Client: The target is the ribonuclease VapC from Spirochaetales, possibly just one domain of it: MEYLCDTNVVGELMRREPDPRLLQWFRTMDRVFISVITVEETLFGLRRKGLVHKEAWFRRFLLGAAEVVPVDGETAAWAGERRGEHAAAGMTRTQADALIAACAWRRGLVVATRNVRDFEGYGLPVFNPFDQR
My starting nanobody is: QVQLQESGGGLVQPGGSLRLSCAASGFTSSIFRYRWYRQAPGEEREFVAFINVSNGKTNYADSVKGRFTISRDNGKNTLYLQMNSLKPEDTAVYFCVALALRLEFSWGQGTQVTVSS

Predicted structure:
């Protein structure tokens, strides 16, 4: 079973002392996937705060632990359709979350997130790696 | 400071073999995963092989399955890539990446493999 990590999961892995439940889960993975959207969000946040050592770590993480999922035309179309359907039903979704969900859909991945509700309604499997069983 | 040193590259004829080595040092926690990548000039990096130390699981890129074998030396933190039946398209700089339990990442400077007819 392979997972696409949302931006907040990646942010937690970069903390000095990440949540031990997340670490235990992460260490069982052969690799994780992240959206190109998460790459943009992460580098934006790190650069805005001048966190140069975390930027270096993130680039190493991309090389050694992650596979990046691009947004192609089919991925973008699916994201727009789902976000539009949700909006028509009174549910406002961010563009970033819709595109992240679409990357998971495109590759048949489970969404790994702390915020399960942000990814409900896309018809995708969702997993919270912060829940200790 | 964590360090990786690749060695064993060189010039070889098509159909030949090479064994690459990657020696790891300076990690403050146990390494649990290694990967080999390669990169030819002007191209993106390409995954080659990985090994998870804790469960022995391996995986290979389709382009090298059946020809390459990743392994490690017990107790020495040394990773190997045995490359057989080499082809000109295997020409690249090969580098290893290690990940330790405290999320320490490291990679080396690479070793050149050239397969020339």
């Amino acid at each position: 079973m392979e997972y696409l990590c949302d931006t907040n999961v990646v942010g937690e892995l970069m903390r000095r002392e990440p949540d031990p439940r997340l670490l235990q889960w992460f260490r069982t993975m052969d690799r994780v996937f992240i959206s190109v959207i998460t790459v943009e969000e992460t580098l934006f946040g790190l650069r805005r705060k001048g966190l140069v050592h975390k930027e270096a770590w993130f680039r190493r993480f991309l090389l050694g632990a992650a596979e990046v999922v691009p947004v192609d035309g089919e991925t973008a179309a699916w994201a727009g359709e789902r976000r539009g359907e949700h909006a028509a039903a009174g549910m406002t979704r961010t563009q970033a979350d819709a595109l992240i969900a679409a990357c998971a859909w495109r590759r048949g991945l489970v969404v790994a997130t702390r915020n399960v509700r942000d990814f409900e309604g896309y018809g995708l499997p969702v997993f919270n790696p912060f829940d200790q069983r | 400071q964590v360090q990786l040193q690749e060695s064993g590259g060189g010039l070889v004829q098509p159909g030949g073999s090479l064994r690459l080595s990657c020696a790891a040092s300076g990690f403050t926690s146990s390494i649990f995963r290694y990967r080999w990548y390669r990169q030819a000039p002007g191209e993106e990096r390409e995954f080659v092989a990985f090994i998870n130390v804790s469960n022995g699981k391996t995986n290979y890129a389709d382009s090298v399955k059946g020809r390459f074998t990743i392994s490690r030396d017990n107790g020495k933190n040394t990773l190997y890539l045995q490359m057989n039946s080499l082809k000109p398209e295997d020409t690249a700089v090969y580098f290893c990446v290690a990940l330790a339990l405290r999320l320490e990442f490291s990679w080396g400077q690479g070793t050149q493999v050239t397969v020339s007819s």
Where does it sit?

Consultant: Against a largely helical patch, including the target's L23, F26, R27, W57 and R60 to G64, with M29 to R31 in an adjoining loop. Numbering is sequential along each chain, not an antibody scheme. All structures and binding changes here are computed, not measured.

Client: Take R35L/R102I. Binder R35 in CDR1 grazes target L63 to A66, and R102 in CDR3 grazes target R27. How well does this mutant bind?

Consultant: Far less well than before, the model predicts. No reliable pose emerges. Such light contacts explain little, though both mutations trade charge for hydrophobicity.

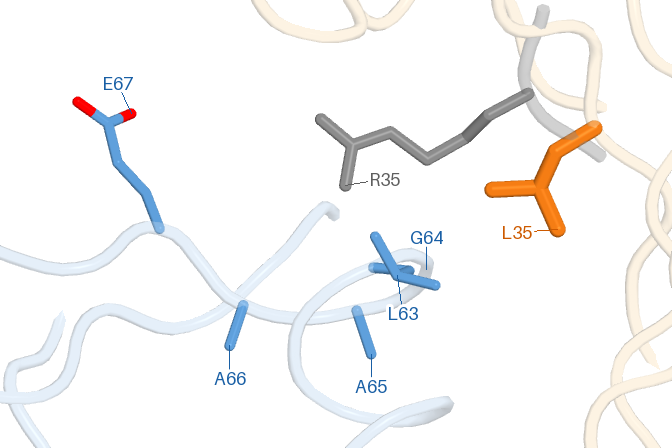
R35L beside target L63 to E67, with the old side chain gray, the new one orange and target residues blue. These views use one predicted model apiece and draw its polar contacts as dashes; the description keeps to bonds found in a majority of the models.

Client: Does R35K/F50I/F105Y weaken or strengthen binding? Besides R35, it changes CDR2's F50, against target D30, and CDR3's F105, against target W57, R60, F61, G64 and A65.

Consultant: It weakens predicted binding greatly, leaving no trustworthy pose. Tyrosine's hydroxyl may suit that mostly nonpolar patch poorly, but the other mutations could be responsible.

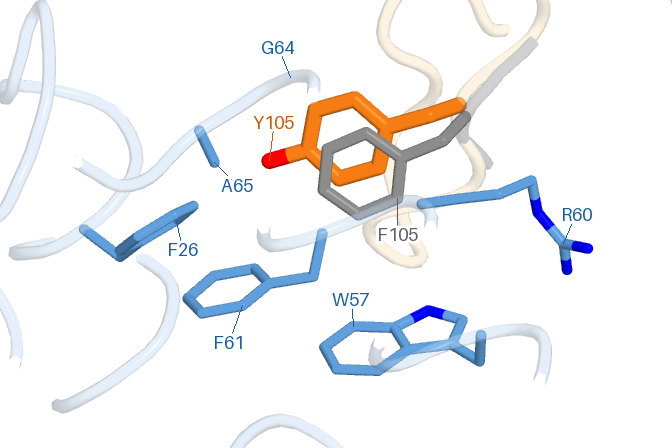
F105Y among target F26, W57, R60, F61, G64 and A65.

Client: F50K/L103H/F105Y also replaces CDR3's L103, which rests on target L23, F26 and W57 and hydrogen-bonds to the W57 backbone. Is the effect positive, negative or null?

Consultant: Strongly negative in the prediction, with no dependable placement. Two more polar side chains facing a hydrophobic surface are a plausible cause.

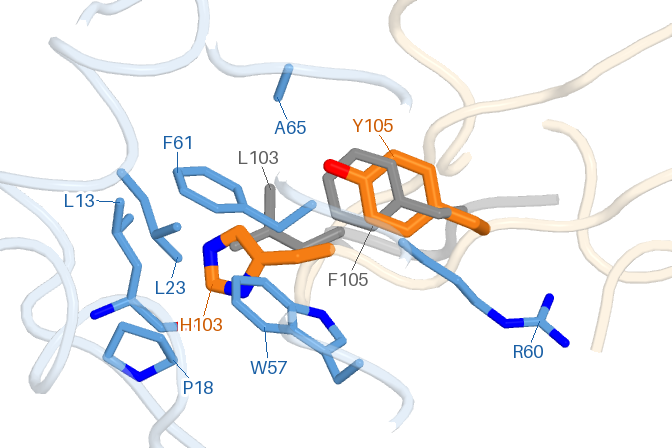
L103H/F105Y near target L13, L23, W57 and F61.

Client: Is R33Q/F50K an improvement? CDR1's R33 hydrogen-bonds to the backbone of target D30 and G64 and touches A65, while F50 lies on D30.

Consultant: No, a large predicted regression, without a credible pose. Lysine might seem a natural partner for D30, but it sacrifices the ring's packing. Its effect can't be separated from R33Q.

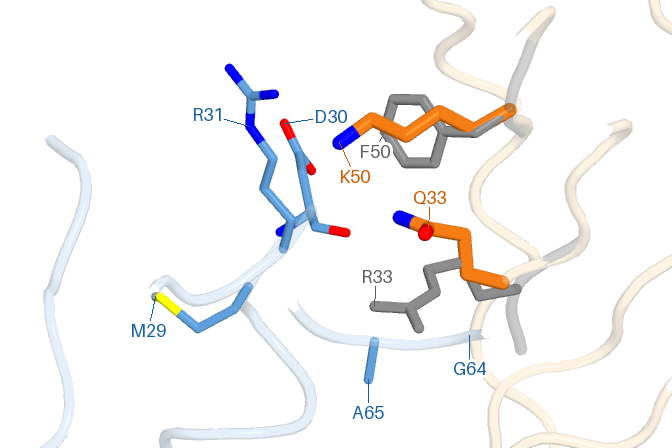
R33Q/F50K, overlaid on the earlier design's pose, near target D30, G64 and A65.

Client: In F32Y/V97I/L101Y, CDR1's F32 and CDR3's L101 lean on target R27, and L101's backbone hydrogen-bonds to it. CDR3's V97 skims target G64. How does this one bind?

Consultant: It is predicted to bind better, so it becomes the working design. Both tyrosines keep the R27 contacts, and I97 reaches target L63. Aromatic rings suit arginine's flat end, and isoleucine may fill spare room, though credit is shared.

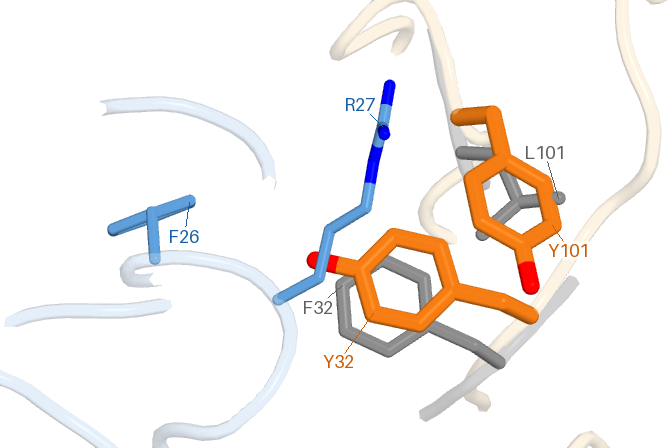
L101Y/F32Y beside target F26 and R27.

Client: Does R35I/K57Y/F105I weaken or strengthen that? Binder R35 now hydrogen-bonds to the backbone of target D30 and G64, CDR2's K57 forms a salt bridge with D30, and F105 covers its nonpolar patch.

Consultant: It weakens predicted binding sharply, and the pose is unresolved. Losing hydrogen bonds, a charge pair and an aromatic ring together may be too much.

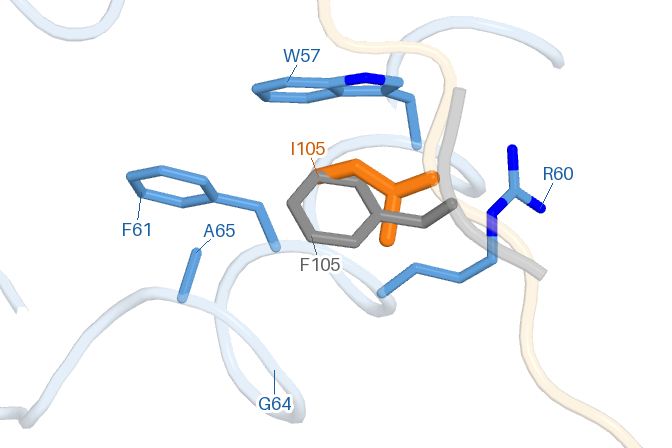
F105I facing target W57, R60, F61, G64 and A65.

Client: What is the effect of Y32F/R33W/I97V? Y32 touches target R27, R33 bonds to the target's D30 and G64 backbone, and I97 meets target L63.

Consultant: Very negative, computationally, with no convincing pose. Two mutations merely restore starting residues, so I suspect tryptophan's bulk.

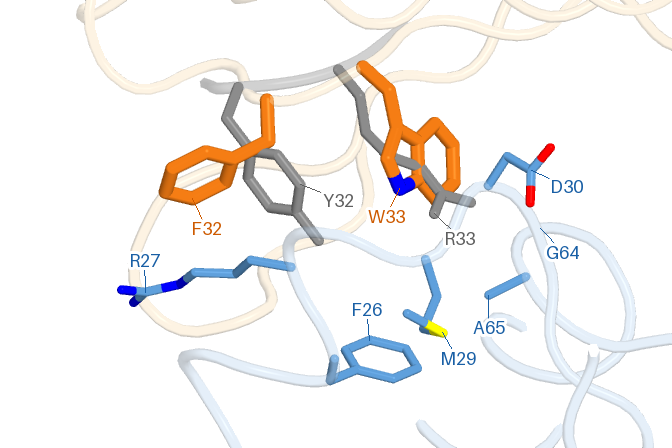
R33W/Y32F near target R27, D30 and G64.

Client: Does Y101F/L103A/F105V improve things? Y101 lies along target R27, while L103 and F105 cover the hydrophobic surface around target W57.

Consultant: No, the predicted regression is large, and no pose is reliable. Shrinking both 103 and 105 probably leaves that surface poorly filled.

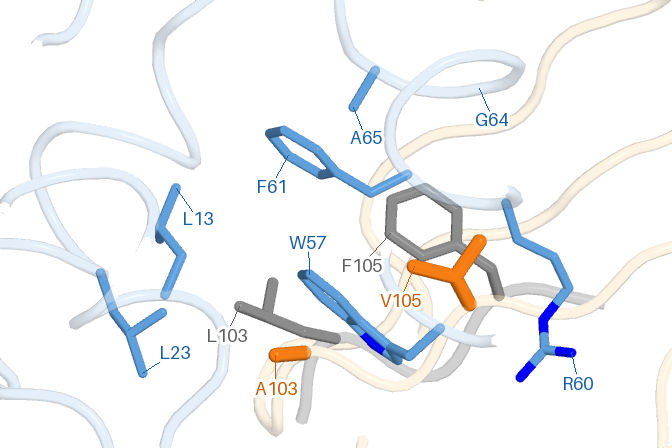
F105V/L103A near target L23, W57 and F61.

Client: How about N55D/I97V/Y101L? CDR2's N55 has no stable contact, I97 touches target L63, and Y101 touches target R27.

Consultant: It is predicted to bind less well. D55 stays unengaged and L101 keeps the R27 contacts, but V97 and framework Y37 lose target L63. Binder R33 and F105 lose target G64, although F105 gains target F26. That suggests I97, Y101 or both are helping.

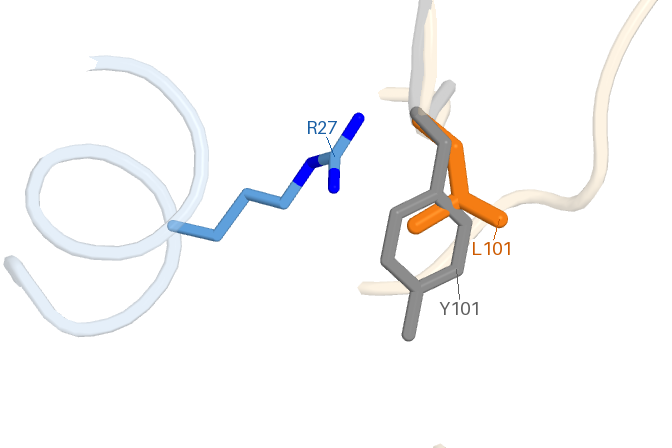
Y101L beside target R27.

Client: Does Y32Q/R35L/Y101E weaken or strengthen binding? It replaces both tyrosines on target R27 and the arginine bonding to the target's D30 and G64 backbone.

Consultant: It weakens it severely in the model, which finds no firm pose. Leucine cannot make those side-chain hydrogen bonds, and glutamate's charge may not repay the lost ring packing.

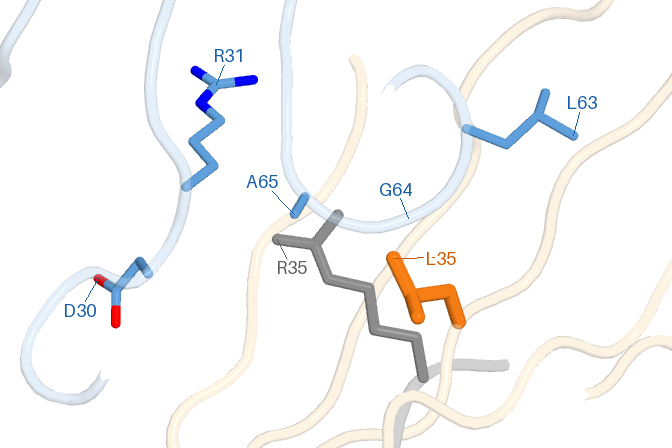
R35L near target D30, L63, G64 and A65.

Client: And the effect of L99N/Y101D? CDR3's L99 just brushes target F26, and Y101 rests on target R27.

Consultant: The predicted effect is strongly negative, with placement uncertain. Aspartate may be too short to cover R27, and asparagine brings polarity near a phenyl ring.

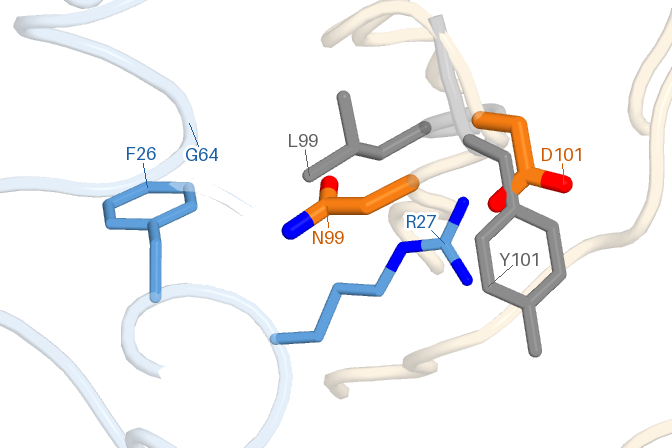
Y101D/L99N near target F26, R27 and G64.

Client: Is Y32W/F50N/K57H an improvement? Y32 contacts target R27, while binder F50 and K57 press on target D30, the lysine through a salt bridge.

Consultant: No, a predicted regression. W32 adds target F26, but N50 and H57 hardly reach D30, and binder R33 and F105 each lose a contact with target G64. The looser hold on D30 probably outweighs the larger ring.

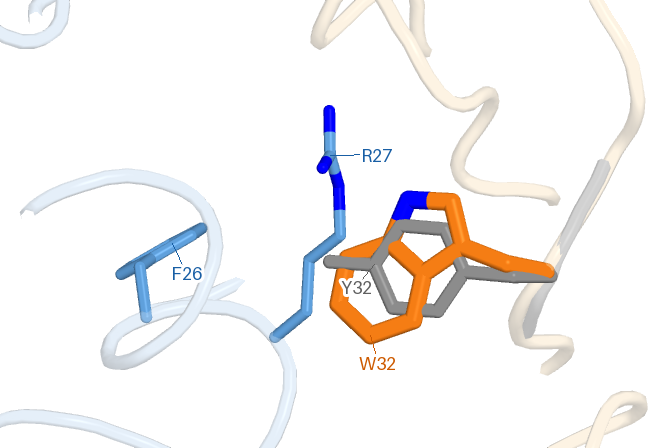
Y32W beside target F26 and R27.

Client: L103F/F105Y enlarges both residues that flank target W57, with L103 also on target L23 and F26. How well does it bind?

Consultant: Much less well, as modelled, and no pose is trustworthy. The fit may be too snug for extra bulk. Every mutant carrying F105Y has fared badly, though it never appears alone.

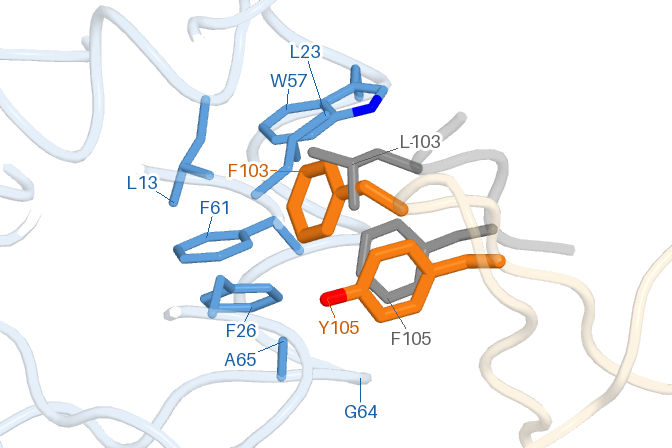
F105Y/L103F among target L23, F26, W57 and F61.

Client: Neither CDR2's V53 nor CDR3's R102 holds a lasting contact now. Does V53L/R102D weaken or strengthen binding?

Consultant: It strengthens predicted binding and becomes the working design. L53 remains unengaged, D102 lightly touches target R27, and binder R35 settles against target G64. Reversing a positive charge near R27 may help, but the contacts explain little and V53L could contribute.

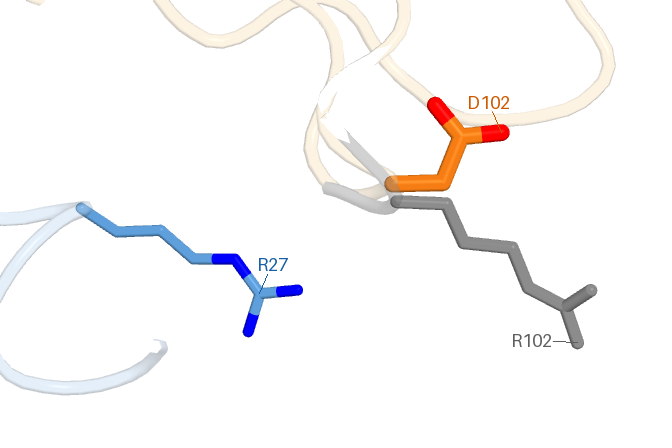
R102D beside target R27.

Client: What is the effect of R33A/S54D/I97V? R33 bonds to the target's D30 and G64 backbone and touches A65, CDR2's S54 grazes target R27, and I97 contacts target L63 and G64.

Consultant: Negative, as modelled. A33 and D54 make no stable contacts, and V97 only skims G64. Binder N59 gains a hydrogen bond to target D30 and E104 a salt bridge to target R60, but K57 loses its salt bridge, Y37 loses L63 and F105 loses G64. Thinner packing around L63 and G64 may be the cost.

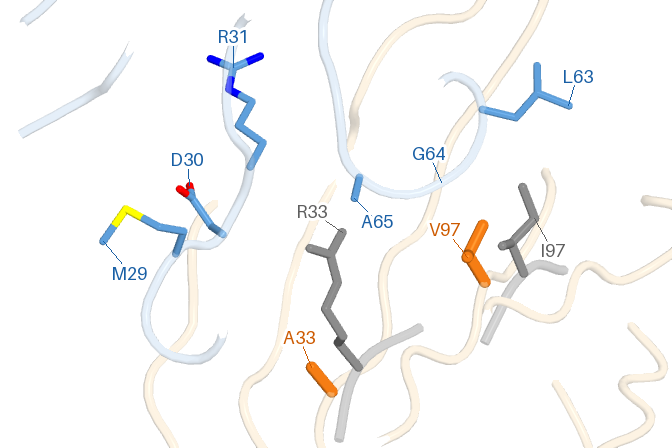
R33A/I97V near target D30, L63, G64 and A65.

Client: Does F50L/I97L/L103V improve binding? F50 sits on target D30, I97 on target L63 and G64, and L103 on target L23, F26 and W57.

Consultant: No, it is predicted to regress. L50 keeps D30, but L97 retains only G64, V103 retains only W57, and binder R35 loses its bond to D30. All three stay hydrophobic, so reach and shape probably matter.

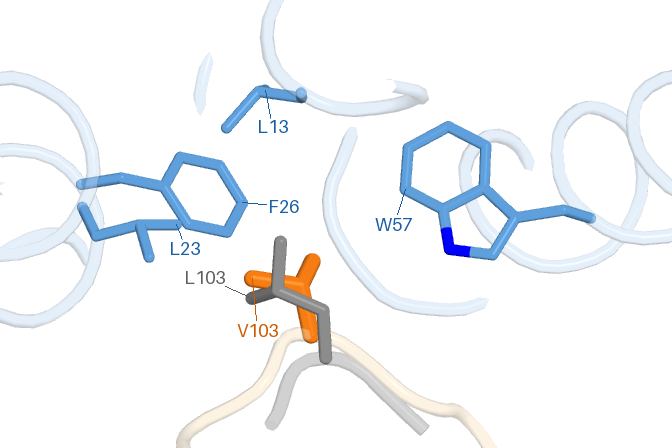
L103V near target L13, L23, F26 and W57.

Client: R33A/S54D/L99A again removes R33's backbone bonds and S54's light touch on target R27, along with L99's faint contact with target F26. How does it bind?

Consultant: It is expected to bind better, and it becomes the working design. None of the new residues holds a stable contact, but the pose shifts. Binder R35 trades target G64 for the M29 backbone and A65, framework R45 bonds to the target's L63 backbone, and Y37 leaves L63. Smaller side chains may let the binder reseat. Since R33A/S54D lost ground alongside I97V, the difference lies in keeping I97, adding A99, or both.

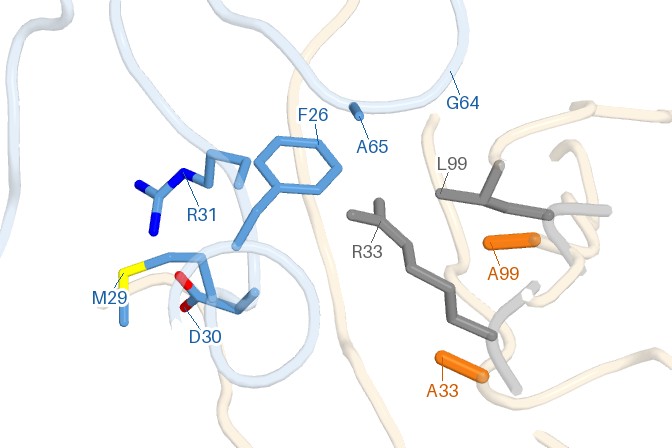
R33A/L99A near target F26, M29, D30 and G64.

Client: Does F50K/Y101E/E104Y weaken or strengthen that? F50 now lies on target M29 and D30, Y101 on target R27, and CDR3's E104 pairs with target R60.

Consultant: It weakens predicted binding greatly. K50 does form a salt bridge with D30 and bonds to the M29 backbone. However, E101 keeps only its backbone bond to R27, and Y104 touches R60 without a charge pair. Binder R35, F47 and N52 also lose contacts with target A65, R31 and R27, respectively. One new salt bridge apparently cannot cover those losses.

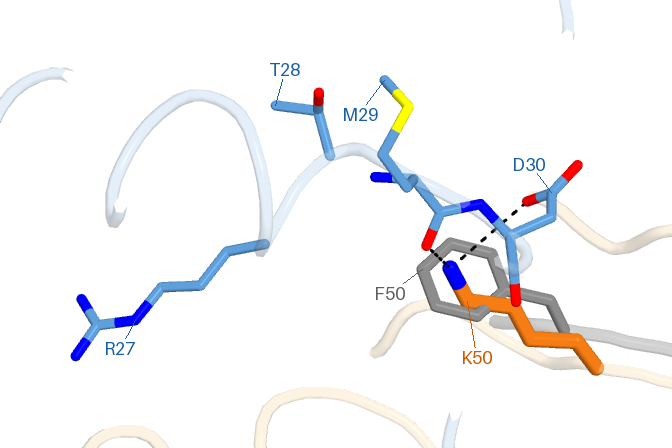
F50K near target R27, T28, M29 and D30.

Client: Which design comes out best overall?

Consultant: The working design carrying F32Y/R33A/V53L/S54D/V97I/L99A/L101Y/R102D. It has a confidently modelled interface and is predicted to bind far better than the start: QVQLQESGGGLVQPGGSLRLSCAASGFTSSIYAYRWYRQAPGEEREFVAFINLDNGKTNYADSVKGRFTISRDNGKNTLYLQMNSLKPEDTAVYFCIAAAYDLEFSWGQGTQVTVSS

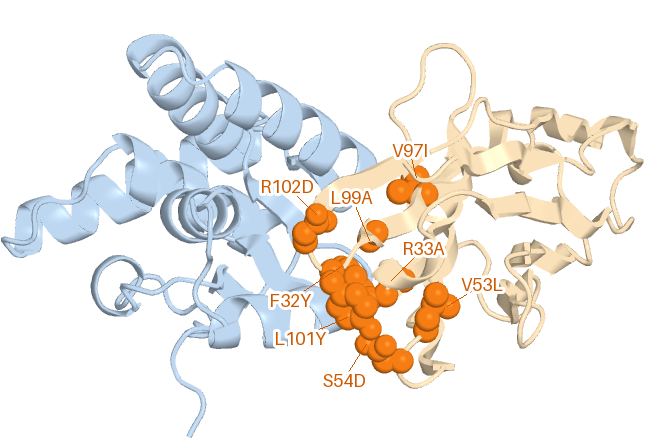
The final complex, with the target pale blue, the binder pale orange and side chains changed from the start as orange spheres.

Client: So what does this target want from a binder?

Consultant: The predictions favor closely fitted hydrophobic side chains on its helices: binder L103 against target L13, L23, F26 and W57, F105 against target F26, W57, F61, G64 and A65, and I97 beside target G64. Framework R45 and W107 cover target L63.

Around that core, they favor tyrosines at binder 32 and 101 on target R27, R35 bonding to the target's M29 and D30 backbone, F50 over that loop, and E104 opposite target R60. Binder 33 and 99 can be small, and 102 acidic.

They argue against resizing or adding polarity at 103 and 105, replacing R35 or F50, shortening I97, and putting an acid at 101. Because mutations always came in groups, each of these preferences is an inference.